# Tuning a minibinder against a YceI-like protein

The target is a lipid/polyisoprenoid-binding YceI-like domain-containing protein from Bdellovibrionales.

Target sequence: MKFSIVLLLLSSFAFAEPGVNADFLVTGGKKFTASTKNVKGKVVLQNGEYVAQGIVVNLKELSSGMGLRDDHMRNKYLDVAKYPEAVLVIGKGKGGTGTGKLKYRGVEKEIKGTYKQLNDKEVEAKFDLNLPDYNISGIRYMGIGVKDTVNVRVVVPLEKGPATAAAPPVKK

Starting minibinder: SLSEEEREALLKKALRYTEEFIATAKEIIEERGSEKIREAMEEAKRLFVEVKKSYEESDEAFLRAYRELMDVMKSV

Co-folded model of the target and the binder:
């Protein structure tokens, strides 16, 4: 019994969960956060470089906690019925900064940002999205405007397996 | 026709969305005033009463009231 309680506490505090948090900036200095845990893929560490593999965000479950706001965003601006996913086509980083190419709404654009390794199993990346780059502008909800820049924080699994770790010389 | 599970899901959605809408509308009215938002809020309240009443009457009446309620809340 005592042993089980200790294990639960350790497991509760040891790991962040993969997911996306997008902060939408409201005119007047407020914000709301839309988030989802529906993120596929991972980052692999090879020779001091972090390389994204298969990262896909399913936008159908992106939620701000308010159903009407979510439906408004999904249907009018994000068009998730037609464009249900955001795909990181290329993503790599070294030295705490990184670049990538994000495909969303039929458009591929370069993104740039920062990252850090949160623990042995997860990487956190931060970058800004410019919504007009994806043909989204003029977001309003109940007369309240939303700024064009979205602050994104994403957490994905990190893999340092024997085949990809910075271990003894590469087999060739 | 609509299954009982589908009817219940729509009623739950109507309740949740109407509560969210009213709470948000009250904040906007308090912070900056808005006759448009106030009118939409009062209409949403009236239509939700109709949704609840029509739920027990017929699928046609229920879906019509549900659709009208959602349309009002989306119009702003």
């Amino acid at each position: 019994m005592k042993f089980s309680i200790v294990l639960l506490l350790l497991s509760s505090f040891a790991f962040a969960e993969p997911g996306v948090n997008a902060d939408f900036l409201v005119t007047g200095g407020k914000k709301f956060t839309a988030s989802t845990k529906n993120v596929k893929g991972k980052v692999v560490l090879q020779n001091g470089e972090y390389v994204a593999q298969g990262i896909v965000v399913n936008l159908k479950e992106l939620s701000s906690g308010m159903g009407l706001r979510d439906d408004h965003m999904r249907n009018k601006y994000l068009d998730v019925a037609k464009y249900p996913e955001a795909v990181l086509v290329i993503g790599k980083g070294k030295g705490g900064t990184g670049t990538g190419k994000l495909k969303y709404r039929g458009v591929e654009k370069e993104i740039k940002g920062t990252y850090k390794q949160l623990n042995d199993k997860e990487v956190e990346a931060k970058f800004d999205l410019n919504l007009p780059d994806y043909n989204i502008s003029g977001i309003r909800y109940m007369g309240i405007g939303v700024k064009d820049t979205v602050n994104v924080r994403v957490v994905v699994p990190l893999e340092k397996g024997p085949a990809t770790a910075a271990a003894p010389p590469v087999k060739k | 026709s609509l299954s009982e599970e589908e009817r219940e899901a729509l009623l739950k959605k109507a309740l949740r969305y109407t509560e969210e809408f009213i709470a948000t509308a009250k904040e906007i009215i308090e912070e900056r005033g808005s006759e448009k938002i106030r009118e939409a809020m009062e209409e949403a309240k009236r239509l939700f009463v109709e949704v609840k009443k029509s739920y027990e009457e017929s699928d046609e009446a229920f879906l019509r009231a549900y659709r009208e309620l959602m349309d009002v809340m989306k119009s702003v």

All structures and binding effects described here are predicted by computer, not measured in a laboratory.

## 1. K74M

Would you expect K74M to enhance affinity, reduce it, or be neutral? It enhances predicted affinity. The lysine, in the binder's third helix, has no lasting contact, whereas methionine rests against target D71 and H72, probably supplying useful nonpolar surface. Binder E20 also gains contact with target L68 and a hydrogen bond to the R69 backbone. This mutant becomes the best design so far.

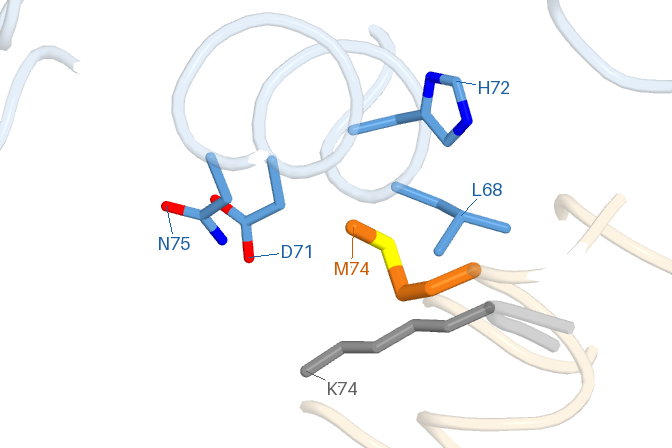
K74M beside target L68, D71, H72 and N75, with the old side chain gray, the new one orange and target residues blue. Throughout, dashed lines are the polar contacts of just the one model drawn; the text counts only contacts that most of the models share.

## 2. F21N and S75M

Is the F21N/S75M mutant a stronger binder? No, it is predicted to be far weaker, with no reliable bound structure. Binder F21, in the first helix, lies against target L68 and M142, while S75 only grazes target K76. A small polar asparagine plausibly suits that greasy patch poorly, though neither substitution is tested alone.

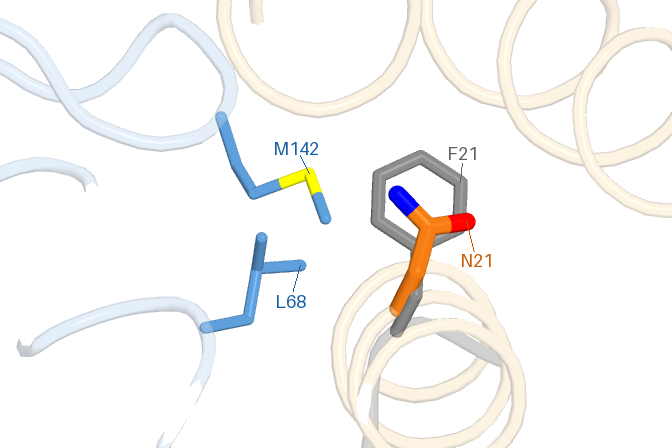
F21N with target L68 and M142.

## 3. E31D and V76Y

Do E31D and V76Y together improve, impair or maintain binding? They likely improve it. The shorter acid keeps the salt bridge to target K30. At the binder's C-terminus, tyrosine keeps valine's backbone hydrogen bond and side-chain contact with target M142, and binder M74 gains a backbone hydrogen bond to target K76. The credit cannot be divided, and both substitutions are carried forward.

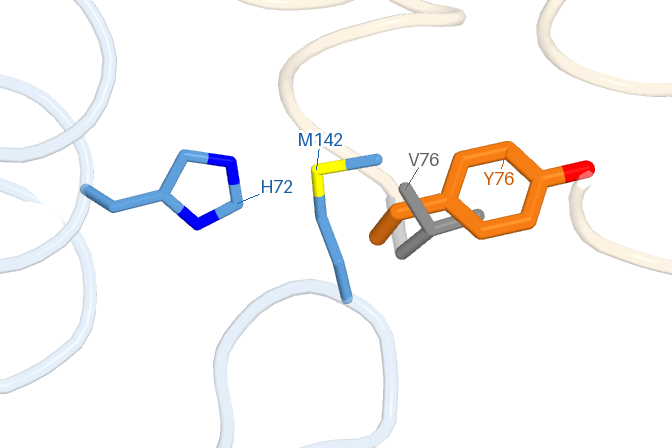
V76Y with target H72 and M142.

## 4. R32S

Is binding gained or reduced with R32S? Neither; the prediction is about unchanged. This binder loop arginine only brushes target G143 and I144, so little seems lost when serine makes no lasting contact. R32 stays.

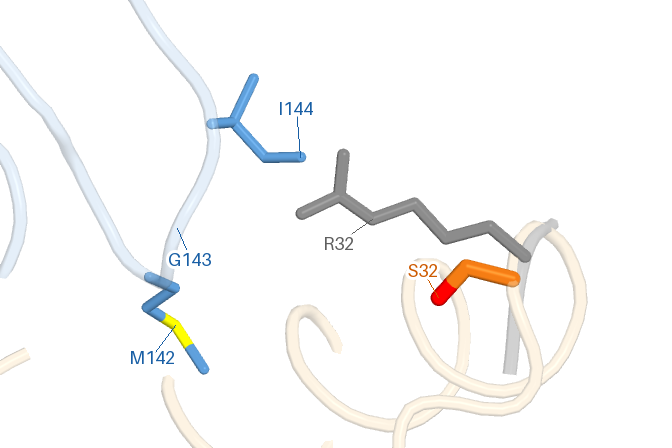
R32S with target M142, G143 and I144.

## 5. F21I and R32K

How would you classify F21I with R32K? It is predicted to be strongly affinity-reducing. Isoleucine still reaches target L68 and M142, but binder I28 loses M142, and lysine gives up arginine's faint contacts. Since position 32 tolerates serine, suspicion falls on the branched isoleucine, which may fit the patch less well than phenylalanine.

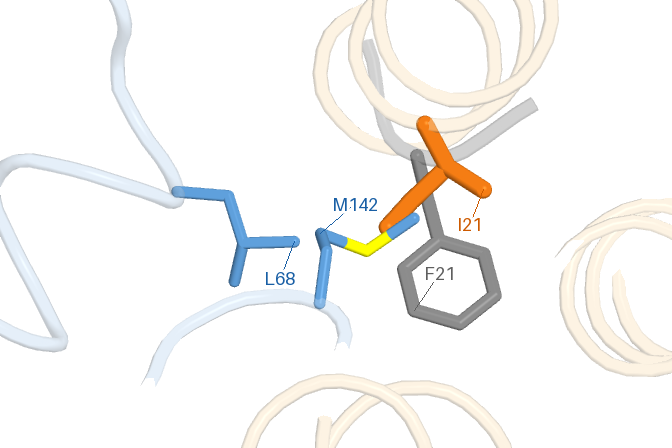
F21I with target L68 and M142.

## 6. I37L and Y76H

Does I37L with Y76H make a stronger binder? No, it is predicted to bind about as well. Leucine in the second helix touches target M142 as isoleucine does. Histidine keeps the backbone bond to M142, although it and binder I28 no longer nestle against that residue. A new backbone hydrogen bond from binder M74 to target H72 may compensate. Neither substitution is kept.

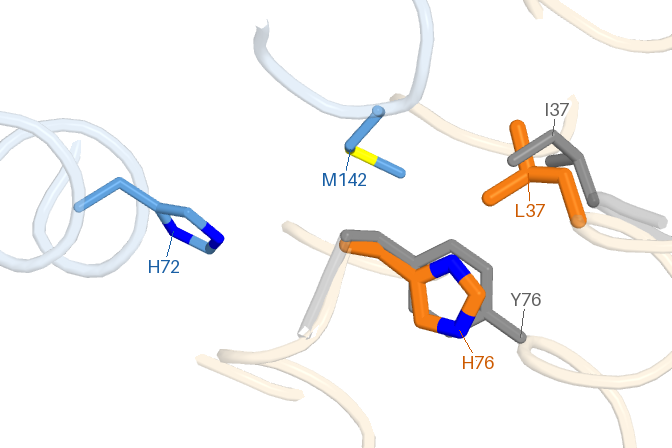
Y76H and I37L with target H72 and M142.

## 7. T24S and S75D

Will T24S with S75D improve, impair or maintain binding? It likely impairs it. Serine still meets target M142 but lacks threonine's methyl group, and aspartate only skims target H72 and K76. Binder E20 loses its bond to the target R69 backbone. Either substitution could be responsible.

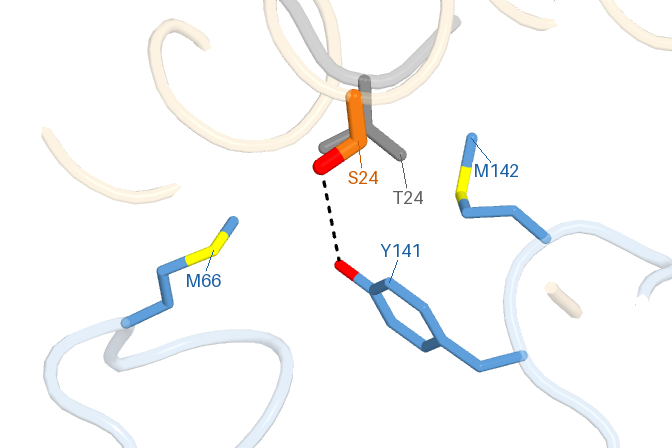
T24S with target M66, Y141 and M142.

## 8. E20F

Is binding gained or reduced with E20F? Predicted binding is greatly reduced. Binder E20, in the first helix, hydrogen-bonds to the backbone of target G67, L68 and R69. These residues begin a helix, where exposed amide groups typically welcome a negative charge. Phenylalanine touches target M66, L68, R69 and Y141, but that contact apparently cannot replace the lost bonds.

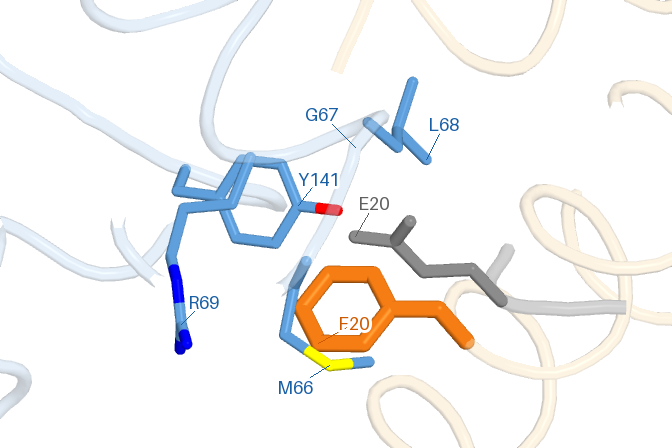
E20F with target M66, G67, L68, R69 and Y141.

## 9. R16A

Is R16A affinity-enhancing, affinity-reducing or neutral? It is neutral in the prediction. Neither arginine nor alanine at this first-helix position engages the target consistently, which fits the result. The best design so far stands.

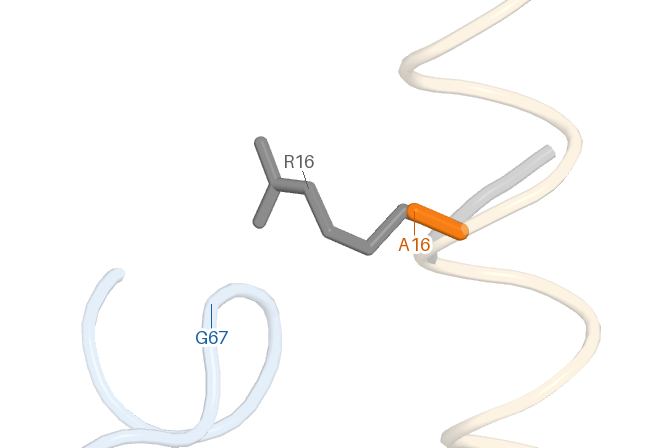
R16A with target G67.

## 10. A25D and M74K

Is the A25D/M74K mutant a stronger binder? No, it is expected to be much weaker. Lysine gives up methionine's contacts with target L68, D71 and H72, leaving a backbone bond to H72, and binder E20 loses its hold on the R69 backbone and its nonpolar contact with L68. This undoes the first mutant's gain. Aspartate may add to the cost by bringing charge where binder A25 grazes nonpolar target M142.

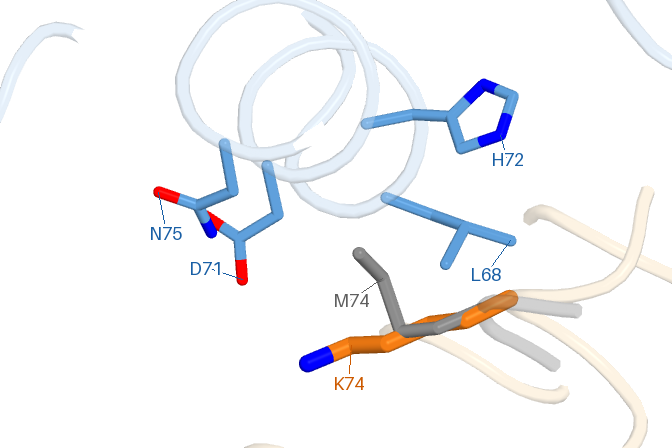
M74K with target L68, D71, H72 and N75.

## 11. Y17E and M74R

What would you estimate for Y17E with M74R? It likely impairs binding severely, and no trustworthy complex emerges. Binder Y17, in the first helix, lies across target G67, L68 and D71, hydrogen-bonding to the G67 backbone and to D71. Glutamate may repel D71, while arginine removes the helpful methionine, so both are suspects.

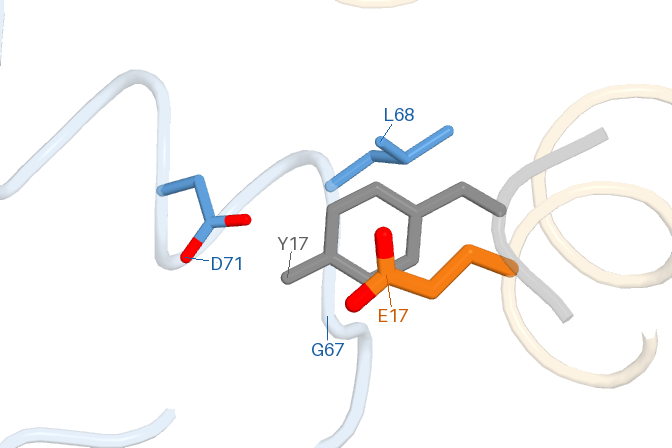
Y17E with target G67, L68 and D71.

## 12. E20Q

Is binding gained or reduced with E20Q? It is sharply reduced in the model. Glutamine keeps the bonds to the target G67 and L68 backbone and still touches M66, but loses the R69 bond and the nonpolar contact with L68. With size nearly unchanged, the result suggests that glutamate's charged carboxylate is what matters.

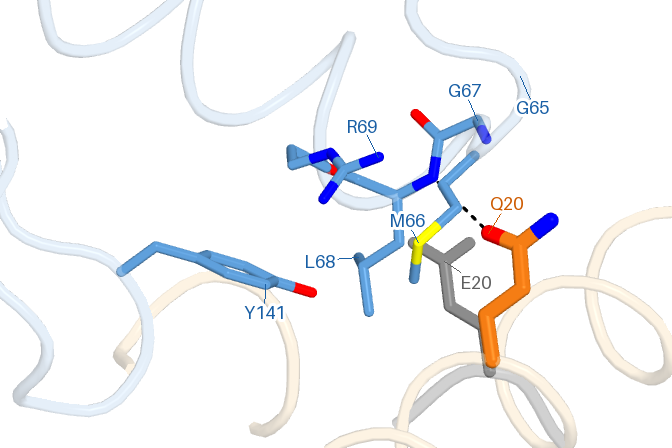
E20Q with target G65, M66, G67, L68, R69 and Y141.

## 13. E20T and F21L

Where does E20T with F21L fall: enhancing, reducing or neutral? It greatly reduces predicted affinity. The short threonine touches target L68 but makes none of glutamate's backbone bonds, and leucine keeps target M142 while losing L68. The other position 20 mutants suggest that losing glutamate could suffice, leaving leucine's share unknown.

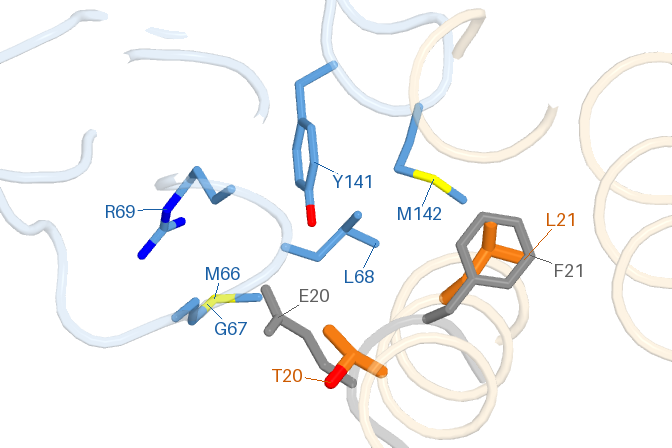
E20T and F21L with target M66, G67, L68, R69, Y141 and M142.

## 14. F21M and I28V

Is the F21M/I28V mutant a stronger binder? Yes, it is predicted to be stronger. Methionine spans target L68 and M142 as phenylalanine does, perhaps helped by its flexible, unbranched chain. Valine, further along the first helix, keeps target I144 but lets go of M142, and binder E20 gains contact with target G67. Neither substitution is isolated, and the pair gives the new best design so far.

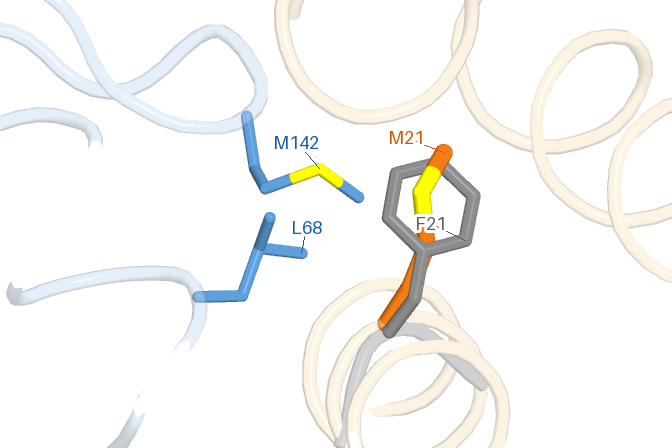
F21M with target L68 and M142.

## 15. Y17R and D31E

Should Y17R with D31E improve, impair or maintain binding? It likely impairs it. Arginine keeps tyrosine's contacts with target G67 and L68 and forms a salt bridge with D71, but binder K13 loses its own bridge to D71. One ion pair may simply displace another. Glutamate 31 still pairs with target K30, though it could also contribute to the decline.

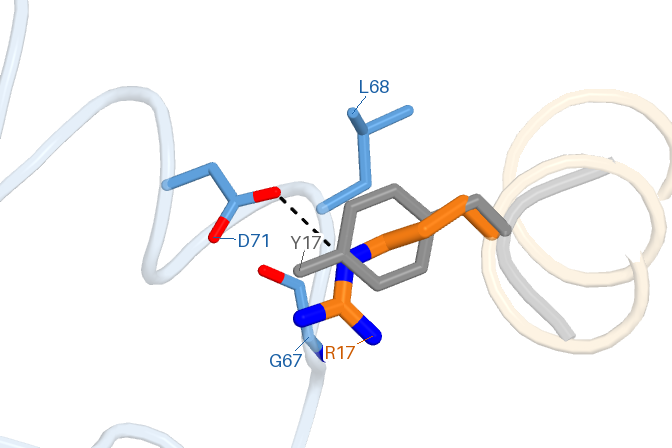
Y17R with target G67, L68 and D71.

## 16. E20M

Is binding gained or reduced with E20M? It is predicted to fall steeply, with no dependable bound arrangement. Methionine has reach, but it cannot reproduce glutamate's hydrogen bonds to the backbone of target G67, L68 and R69, the probable cause of the loss.

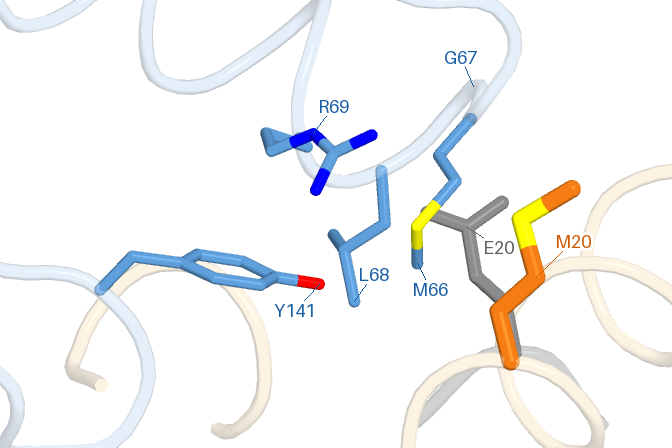
E20M with target M66, G67, L68, R69 and Y141.

## 17. D31E and M74Q

How would you classify D31E with M74Q? It is strongly affinity-reducing in the prediction. The salt bridge to target K30 survives, but glutamine loses methionine's contacts with target D71 and H72, and its backbone bond shifts from K76 to H72. Binder E20 again loses the R69 bond. The polar glutamine is the likelier cause, although it is not tested alone.

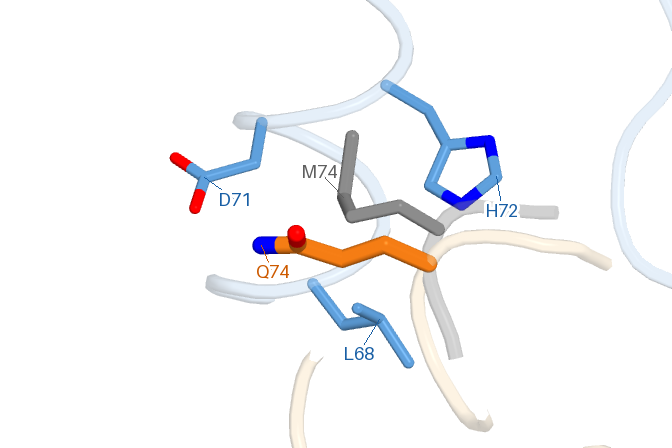
M74Q with target L68, D71 and H72.

## What this target wants

The best design overall is mutant 14, carrying F21M, I28V, E31D, K74M and V76Y. It is predicted to bind far better than the starting design, with a confidently modelled interface.

Final sequence: SLSEEEREALLKKALRYTEEMIATAKEVIEDRGSEKIREAMEEAKRLFVEVKKSYEESDEAFLRAYRELMDVMMSY

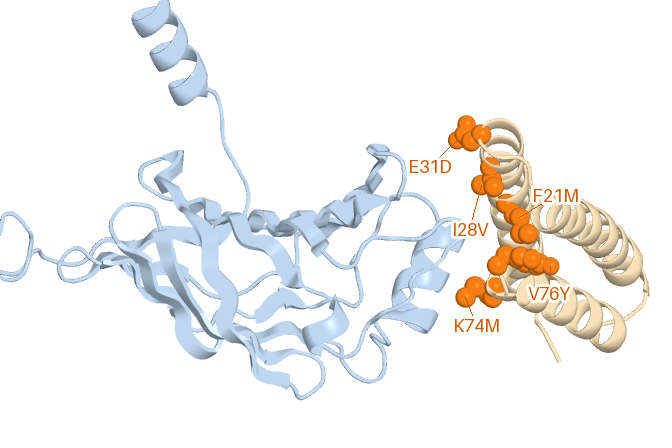
The final complex, with the target pale blue, the binder pale orange and side chains that differ from the start as orange spheres.

The predictions favor glutamate at binder position 20, bonded to the backbone of target G67, L68 and R69; every replacement tried fares far worse, even glutamine. They also favor methionine at 74, against target D71 and H72, and disfavor mutants with charged or polar residues there. Nearby, they favor keeping Y17 against target G67, L68 and D71, with binder K13 paired to D71.

The nonpolar patch formed by target L68, M142 and I144 is best served by binder M21, T24, V28, I37, M73 and Y76, the last also bonding to the M142 backbone. Methionine or phenylalanine suits position 21, whereas mutants carrying asparagine, isoleucine or leucine do poorly, though always alongside a second substitution. An acid at 31, aspartate in the best design, pairs with target K30.

Positions 16 and 32 appear tolerant, although binder R32 bonds to the target G143 backbone in the final model. Above all, the predictions favor preserving the E20 carboxylate and avoiding new polar groups at the nonpolar contacts.